The target is an RNA polymerase sigma factor 70 region 4 type 2 domain-containing protein from Novosphingobium.

Target sequence: MSRQPSRRALLRAERRGLSRMTPFQREVFLTLRIETVSYAELARHHGVGVGEIETAFTQALLILMRCVREREPWWRRLWPW

Starting minibinder sequence: SRELRDILRAIRFLLQLSPGGSKRQAVQFLRHAARPVARFARREGNPEAERIARRDAERRIRELERGEATIEEVAERFVDRVEQLA

A model of the two together, with the target as the first chain:
């Protein structure tokens, strides 16, 4: 278990990651995580190329992984959100 | 390839966090995740890996839809298969 965080720790890391994304990265991440929207549709909605959507999603995933790797201060376990 | 491993680990963790174990959301996310994986596999000089990653994602989706595997099993199988390509 020392190598894999608990579900609660993963949820806390996800919240931290969302806060560190740019607004665009966050919107792309949440949409592609939850909705059935295609990359092309999302690109049209934002007036950008599909490559920009791909880059934003990829960067969001990397931000999340950095947050998962962070050592949590003891007070984060007491944080209700 | 550190970035590819990070992407795969992020995908695995997000699959495990699917709200209420929602199969529908796991399927949608797995479909979307193939692009980042394929992009990084191509950067490492393996152009066939894009096709293999997409086909493996389709296989894992069918396993979820048929009830043949749990979301956790699918996450592990997809990550393991793609890491072999890197």

All structures and outcomes described here are computed predictions, not laboratory measurements.

## Mutant 1

The F13N/Q16E/H32R/A33Y mutant is predicted to bind far less strongly than the starting design, which remains the template. No reliable complex emerges. In the template, binder Phe13 in helix 1 packs against target Leu10 and Val68, while His32 in helix 2 hydrogen-bonds to the target backbone at Leu32 and Val37. Disturbing either site could be responsible.

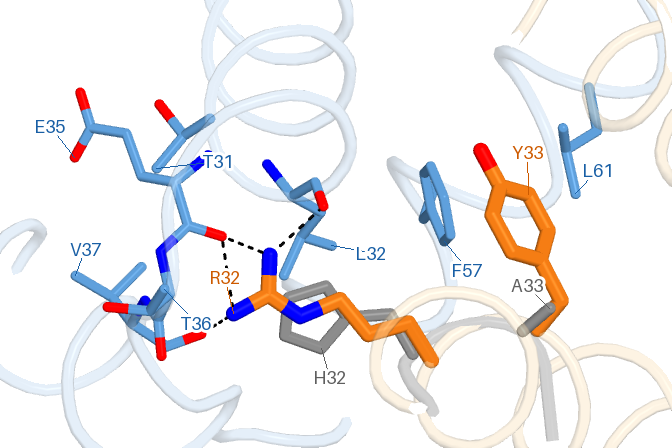
H32R and A33Y near target Leu32, Val37 and Phe57, with old side chains gray, new ones orange and target residues blue. Each close-up shows one of several predicted models, with close polar atoms joined by dashes; the text counts only contacts that most of the models share.

## Mutant 2

Taken together, R9Q/A10K/F13V/L14M appear to disfavor binding strongly, and the model finds no dependable pose. Binder Ala10 normally rests against target Leu61, where a long, charged lysine probably fits poorly, although the accompanying substitutions also alter hydrophobic contacts of helix 1.

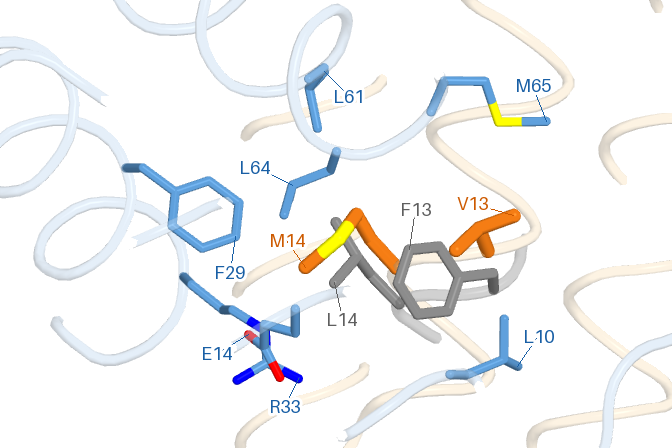
L14M and F13V near target Leu10, Phe29, Arg33 and Leu64.

## Mutant 3

The complex with I7K/L17Q/Q25W/R35M is predicted to be much weaker than the template's. Its geometry is unresolved. Binder Ile7 ordinarily meets target Leu61 and Leu62, and binder Leu17 meets target Leu10 and Leu11, so polar replacements plausibly spoil both patches.

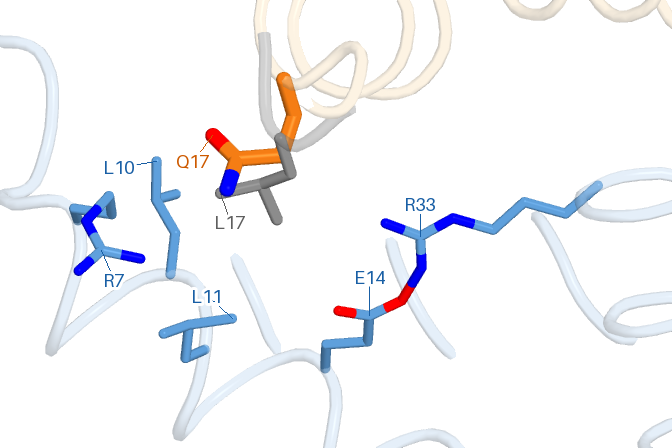
L17Q near target Arg7, Leu10 and Leu11.

## Mutant 4

Swapped into the template, E3M/R35Q boosts predicted binding, and both substitutions are carried forward. Binder residue 3 only grazes target Leu62 before and after. In helix 2, Gln35 keeps the packing against target Tyr39 and Glu54 but replaces the salt bridge to Glu54 with a hydrogen bond. Binder Arg39 now takes up that salt bridge and also bonds to the backbone of target Gly51. A neutral residue at 35 may free the carboxylate for Arg39, though neither substitution is tested alone.

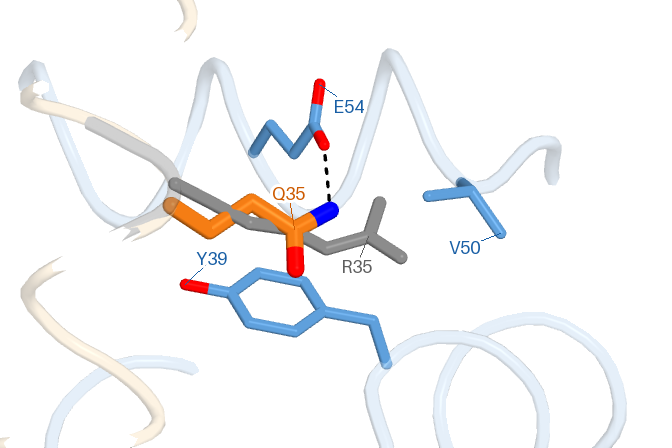
R35Q near target Tyr39, Val50 and Glu54.

## Mutant 5

With D6E/F13L/Q25I/F29D, the predicted hold on the target is far looser. Binder Phe29 had packed against target Arg33 and Phe57; aspartate forms a salt bridge with Arg33 but abandons Phe57. Binder Glu6 keeps its salt bridge to target Arg69 while losing Met65, and Leu13 remains well packed. The new charge pair seemingly cannot repay the lost nonpolar contact.

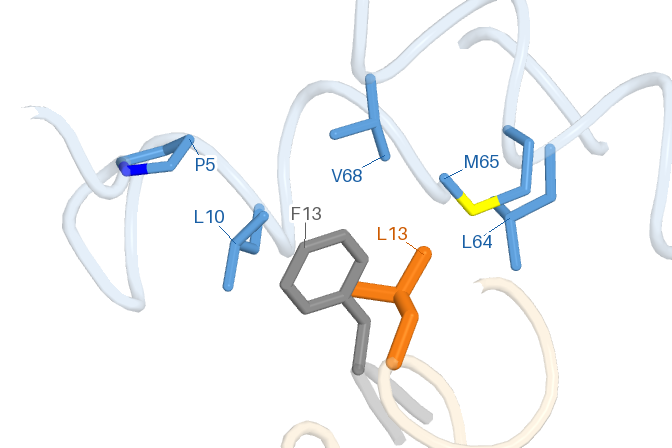
F13L near target Leu10, Leu64, Met65 and Val68.

## Mutant 6

The computed verdict on F13V/H32N/Q35E/A38I is detrimental. The smaller binder Val13 keeps target Leu10 but no longer reaches Pro5, Met65 or Val68. Binder Asn32 drops the hydrogen bond to the backbone of target Leu32, and binder Glu35 loses target Glu54, as expected of like charges. Position 38 stays off the interface.

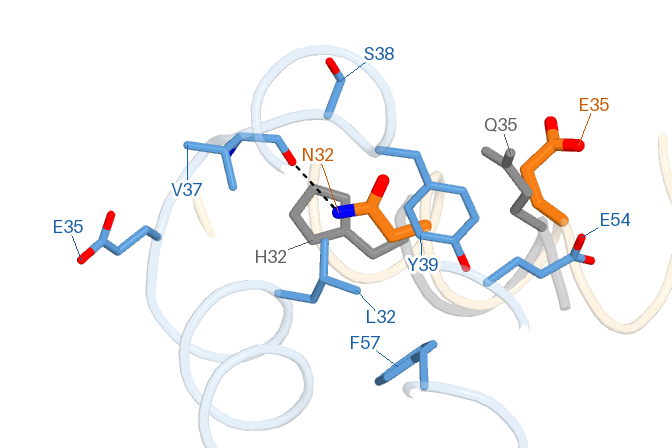
H32N and Q35E near target Leu32, Val37, Tyr39 and Glu54.

## Mutant 7

The I7V/H32N mutant is expected to bind much less strongly than the template. Shortening binder Ile7 removes its contact with target Thr58. Binder Asn32 still bonds to target Val37 and Tyr39 but loses Leu32 altogether, and binder Gln35 disengages from target Glu54. Either substitution may contribute.

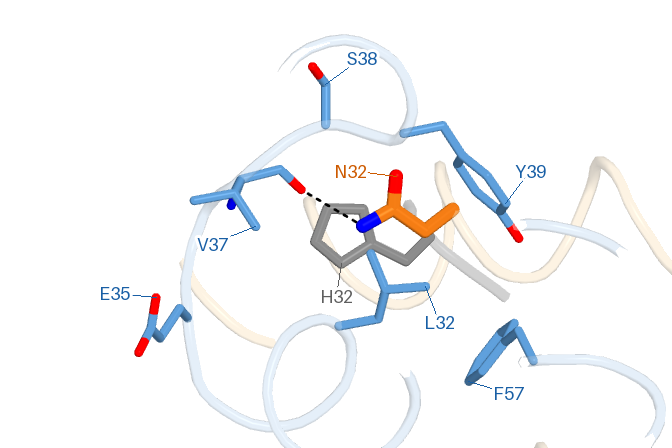
H32N near target Leu32, Val37 and Tyr39.

## Mutant 8

As a pair, Q28T/H32Y appear highly unfavorable to predicted binding. Binder Thr28 retains target Thr36 but not Glu35. Binder Tyr32 packs against target Leu32, Val37 and Ser38, yet forms neither of the histidine's side-chain bonds to the target backbone. An aromatic ring alone seems insufficient beside this loop.

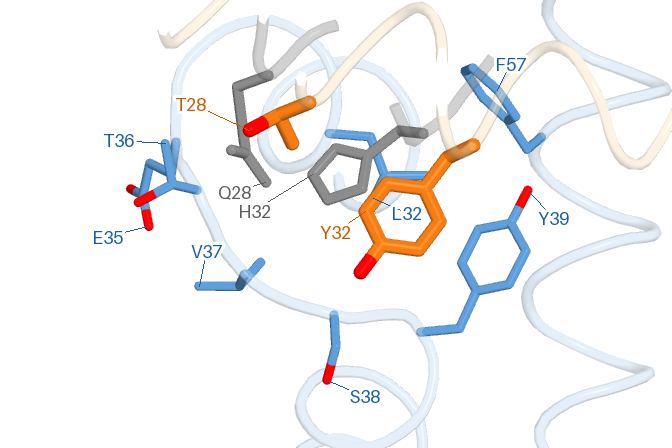
H32Y and Q28T near target Leu32, Thr36, Val37 and Ser38.

## Mutant 9

The modelled complex with M3L/L14E/L17Q/S18D is less tight than the template's. Binder Leu14 had packed against target Phe29, Arg33 and Leu64. Glutamate there pairs with Arg33 but also approaches the target's own Glu14, a likely repulsion. Binder Gln17 largely gives up the leucine's packing on target Arg7, Leu10, Leu11 and Glu14, and Leu3 settling against target Leu62 does not compensate.

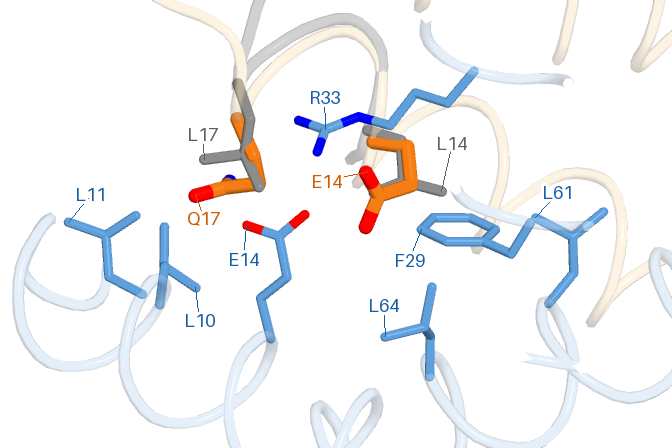
L14E and L17Q near target Leu10, Glu14, Phe29 and Arg33.

## Mutant 10

Introducing R9E/F13I/Q16H/Q25R improves predicted binding, and this mutant becomes the template. Binder Ile13 keeps target Leu10, Met65 and Val68, losing only Pro5, while binder Ala10 gains Met65. Binder Glu9 still packs on Met65, His16 preserves a main-chain hydrogen bond to target Arg7, and Arg25 makes no lasting contact. Glu9 may suit the nearby target Arg69 better than arginine does, but such modest contact changes do not identify the cause.

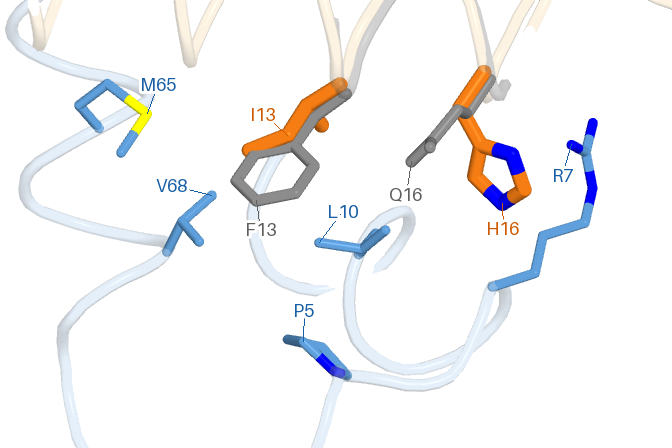
F13I and Q16H near target Arg7, Leu10, Met65 and Val68.

## Mutant 11

Under D6E/E9Y/L14V/H16S, the computed grip on the target loosens. Binder Val14 loses target Leu64 and the main-chain bond to Arg33, Glu6 again loses target Met65, and Ile13 slips off target Leu10. Binder Tyr9 and Ser16 keep their predecessors' contacts, so thinner packing along helix 1 is a reasonable explanation.

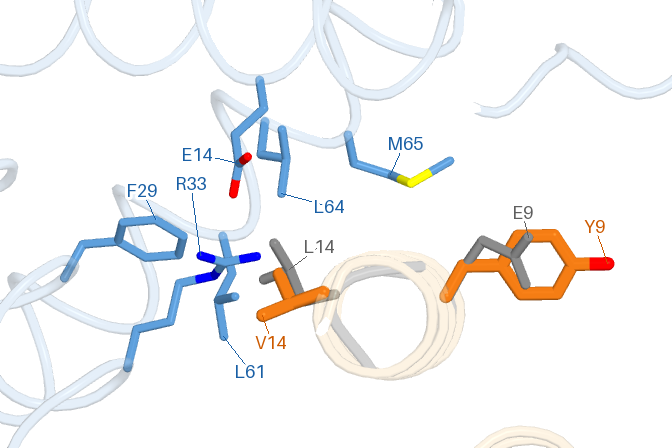
L14V and E9Y near target Phe29, Arg33, Leu64 and Met65.

## Mutant 12

D6R/L14Y/S18T/H32N is predicted to be severely detrimental. No trustworthy pose remains. Arginine at binder position 6 would face target Arg69, formerly its salt-bridge partner, and tyrosine may crowd the site of binder Leu14. Binder His32 is also lost.

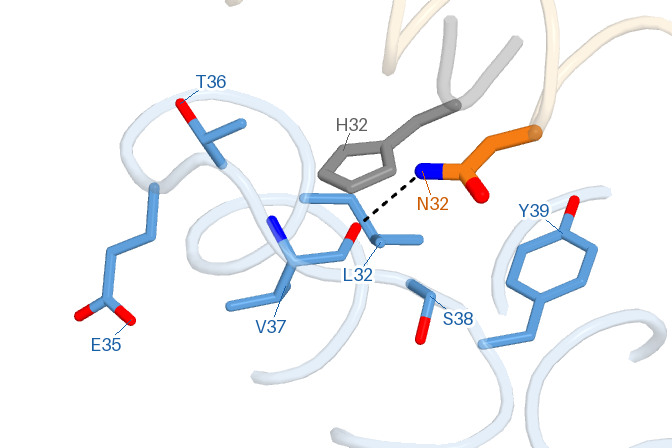
H32N near target Leu32, Thr36, Val37 and Tyr39.

## Mutant 13

The D6W/I13N/L17Q/F29A mutant is predicted to bind far more weakly than the template. The model cannot place it with confidence. It removes the binder's charge partner for target Arg69, turns nonpolar positions 13 and 17 polar, and strips away the ring that meets target Phe57; any of these might matter.

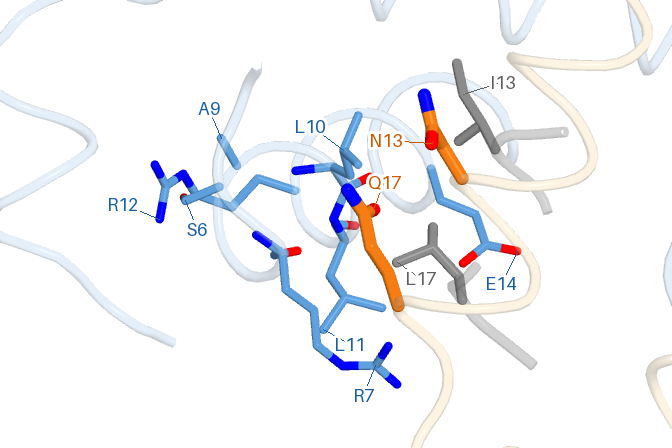
L17Q and I13N, laid onto the template's pose, near target Arg7, Leu10 and Leu11.

## Mutant 14

In combination, I7L/Q28M/F29T/P36M appear to weaken modelled binding greatly. Binder Leu7 adds target Leu61 and Leu62, Met36 adds Leu61, and Met28 keeps target Thr36. Binder Thr29, however, loses target Phe57 and only brushes Arg33, and binder Leu14 loses its main-chain bond to Arg33. As in mutant 5, extra contacts elsewhere do not seem to replace the binder's Phe29.

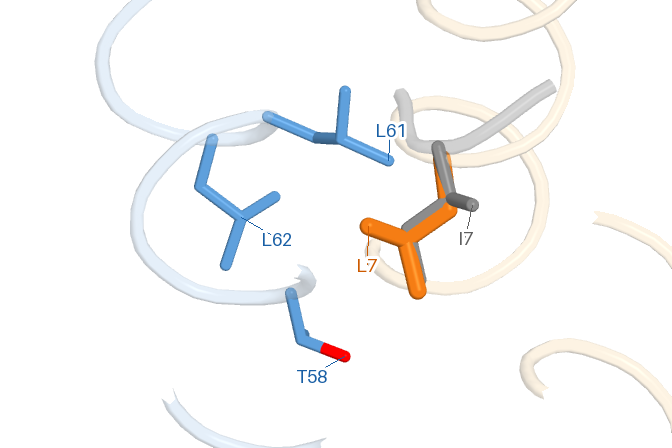
I7L near target Thr58, Leu61 and Leu62.

## Mutant 15

The complex with I13D/H16Q/Q35R/F40A is expected to be less tight than the template's. Binder Asp13 loses target Met65 and Val68, nonpolar partners ill suited to a carboxylate. Binder Arg35 regains its salt bridge to target Glu54 while binder Arg39 stops packing there, consistent with competition between the arginines. New bonds from binder Gln16 to target Gln4 and binder Glu9 to target Arg69 do not offset this.

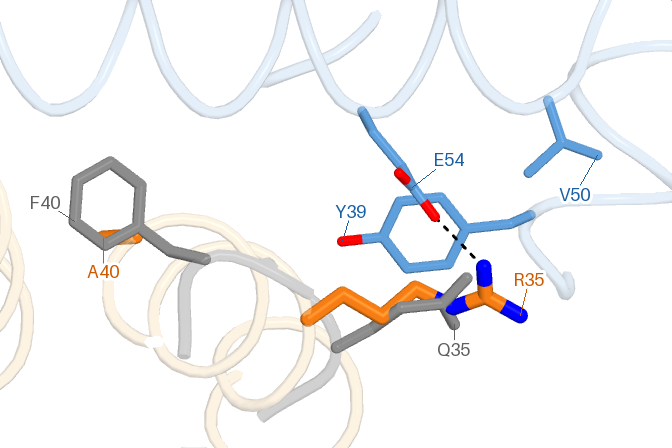
Q35R and F40A near target Tyr39, Val50 and Glu54.

## Mutant 16

Placed in the template, G20A/F40I leaves predicted binding about the same and is not retained. Binder position 20, in a loop, makes no persistent target contact, and Ile40 merely skims target Thr58. Both are peripheral, which probably explains the tolerance.

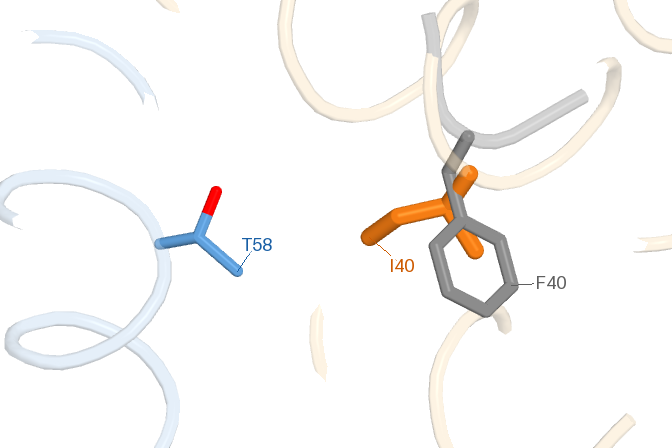
F40I near target Thr58.

## Mutant 17

With A10K/L17V/P19L/A33F, the predicted hold is much looser. No credible arrangement is found. Lysine again replaces binder Ala10, which lies against target Leu61 and Met65, and phenylalanine adds bulk at binder position 33 beside target Phe57. Crowding is plausible, as is reduced reach at position 17.

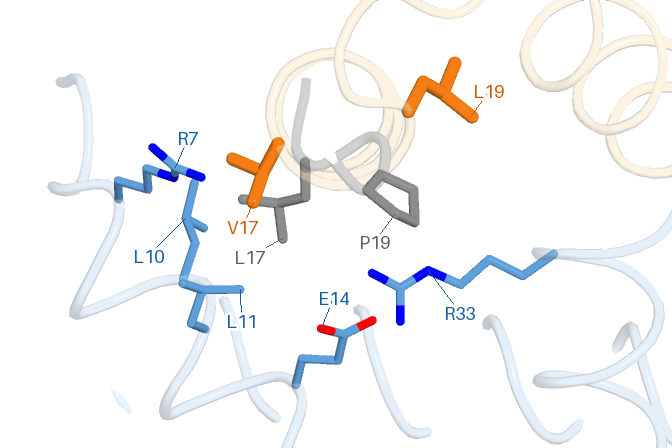
L17V and P19L near target Arg7, Leu10, Leu11 and Arg33.

## Mutant 18

The computed effect of H32N/N46M is strongly detrimental. Binder position 46 lies in a loop without stable target contact, so suspicion falls on position 32. Asparagine loses target Thr36 and, once more, the bond to the backbone of target Leu32. Binder Leu14 and Phe29 also lose contacts with target Arg33, suggesting that histidine helps seat the wider interface.

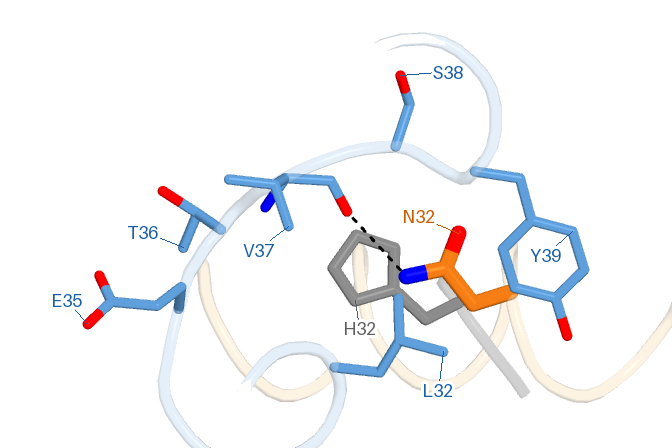
H32N near target Leu32, Thr36, Val37 and Tyr39.

## Mutant 19

The E9I/R39I mutant is predicted to bind less strongly than the template. Binder Ile9 still packs on target Met65, although binder Ile13 loses that contact. Binder Ile39 touches target Glu54 but cannot form the arginine's salt bridge, a likely cost.

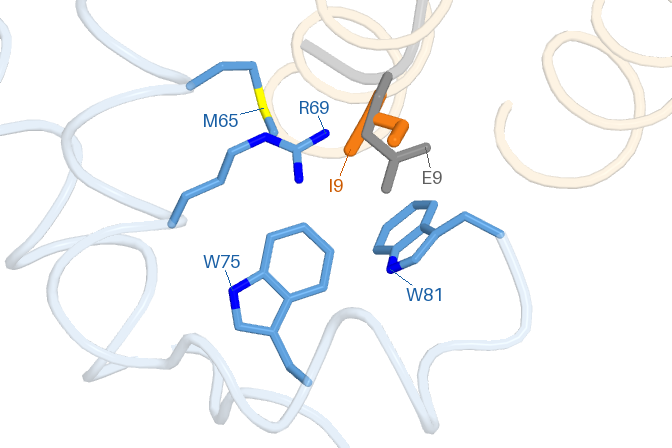
E9I near target Met65 and Arg69.

## The final design

Mutant 10 is the best design overall, combining E3M/R35Q with R9E/F13I/Q16H/Q25R. It has a confidently modelled interface and is predicted to bind far better than the starting design.

Final sequence: SRMLRDILEAIRILLHLSPGGSKRRAVQFLRHAAQPVARFARREGNPEAERIARRDAERRIRELERGEATIEEVAERFVDRVEQLA

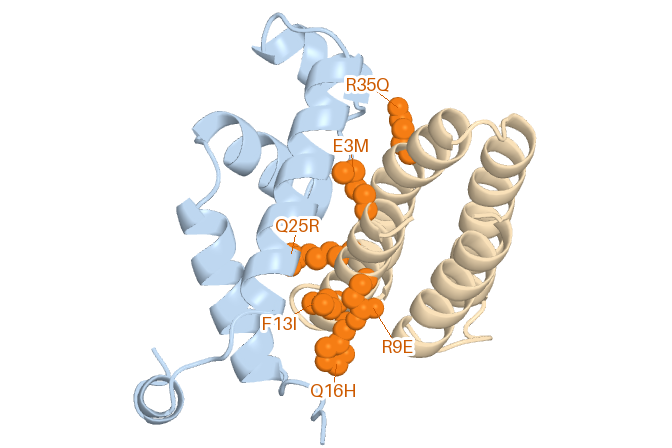
The final complex, with the target pale blue, the binder pale orange and side chains that differ from the start as orange spheres.

## What the predictions favor

Because substitutions always come in groups, these preferences are inferences. Along binder helix 1, the predictions favor a nonpolar face: Ile7 against target Thr58, a small Ala10 against Leu61 and Met65, isoleucine or phenylalanine at 13 against Leu10, Met65 and Val68, Leu14 against Phe29, Arg33 and Leu64, and Leu17 against Leu10 and Leu11. Binder Asp6 supplies the charge partner for target Arg69.

In binder helix 2, they favor Phe29 against target Arg33 and Phe57, and His32 bonding to the target backbone at Leu32 and Val37; every mutant replacing either fares worse. Target Glu54 appears best served by a neutral Gln35 together with Arg39.

The changes to avoid are polar or shorter side chains on the nonpolar face, added bulk at binder positions 10 and 33, and like charges opposite target Glu14, Glu54 or Arg69. A new salt bridge is not predicted to be a good trade for established hydrophobic packing.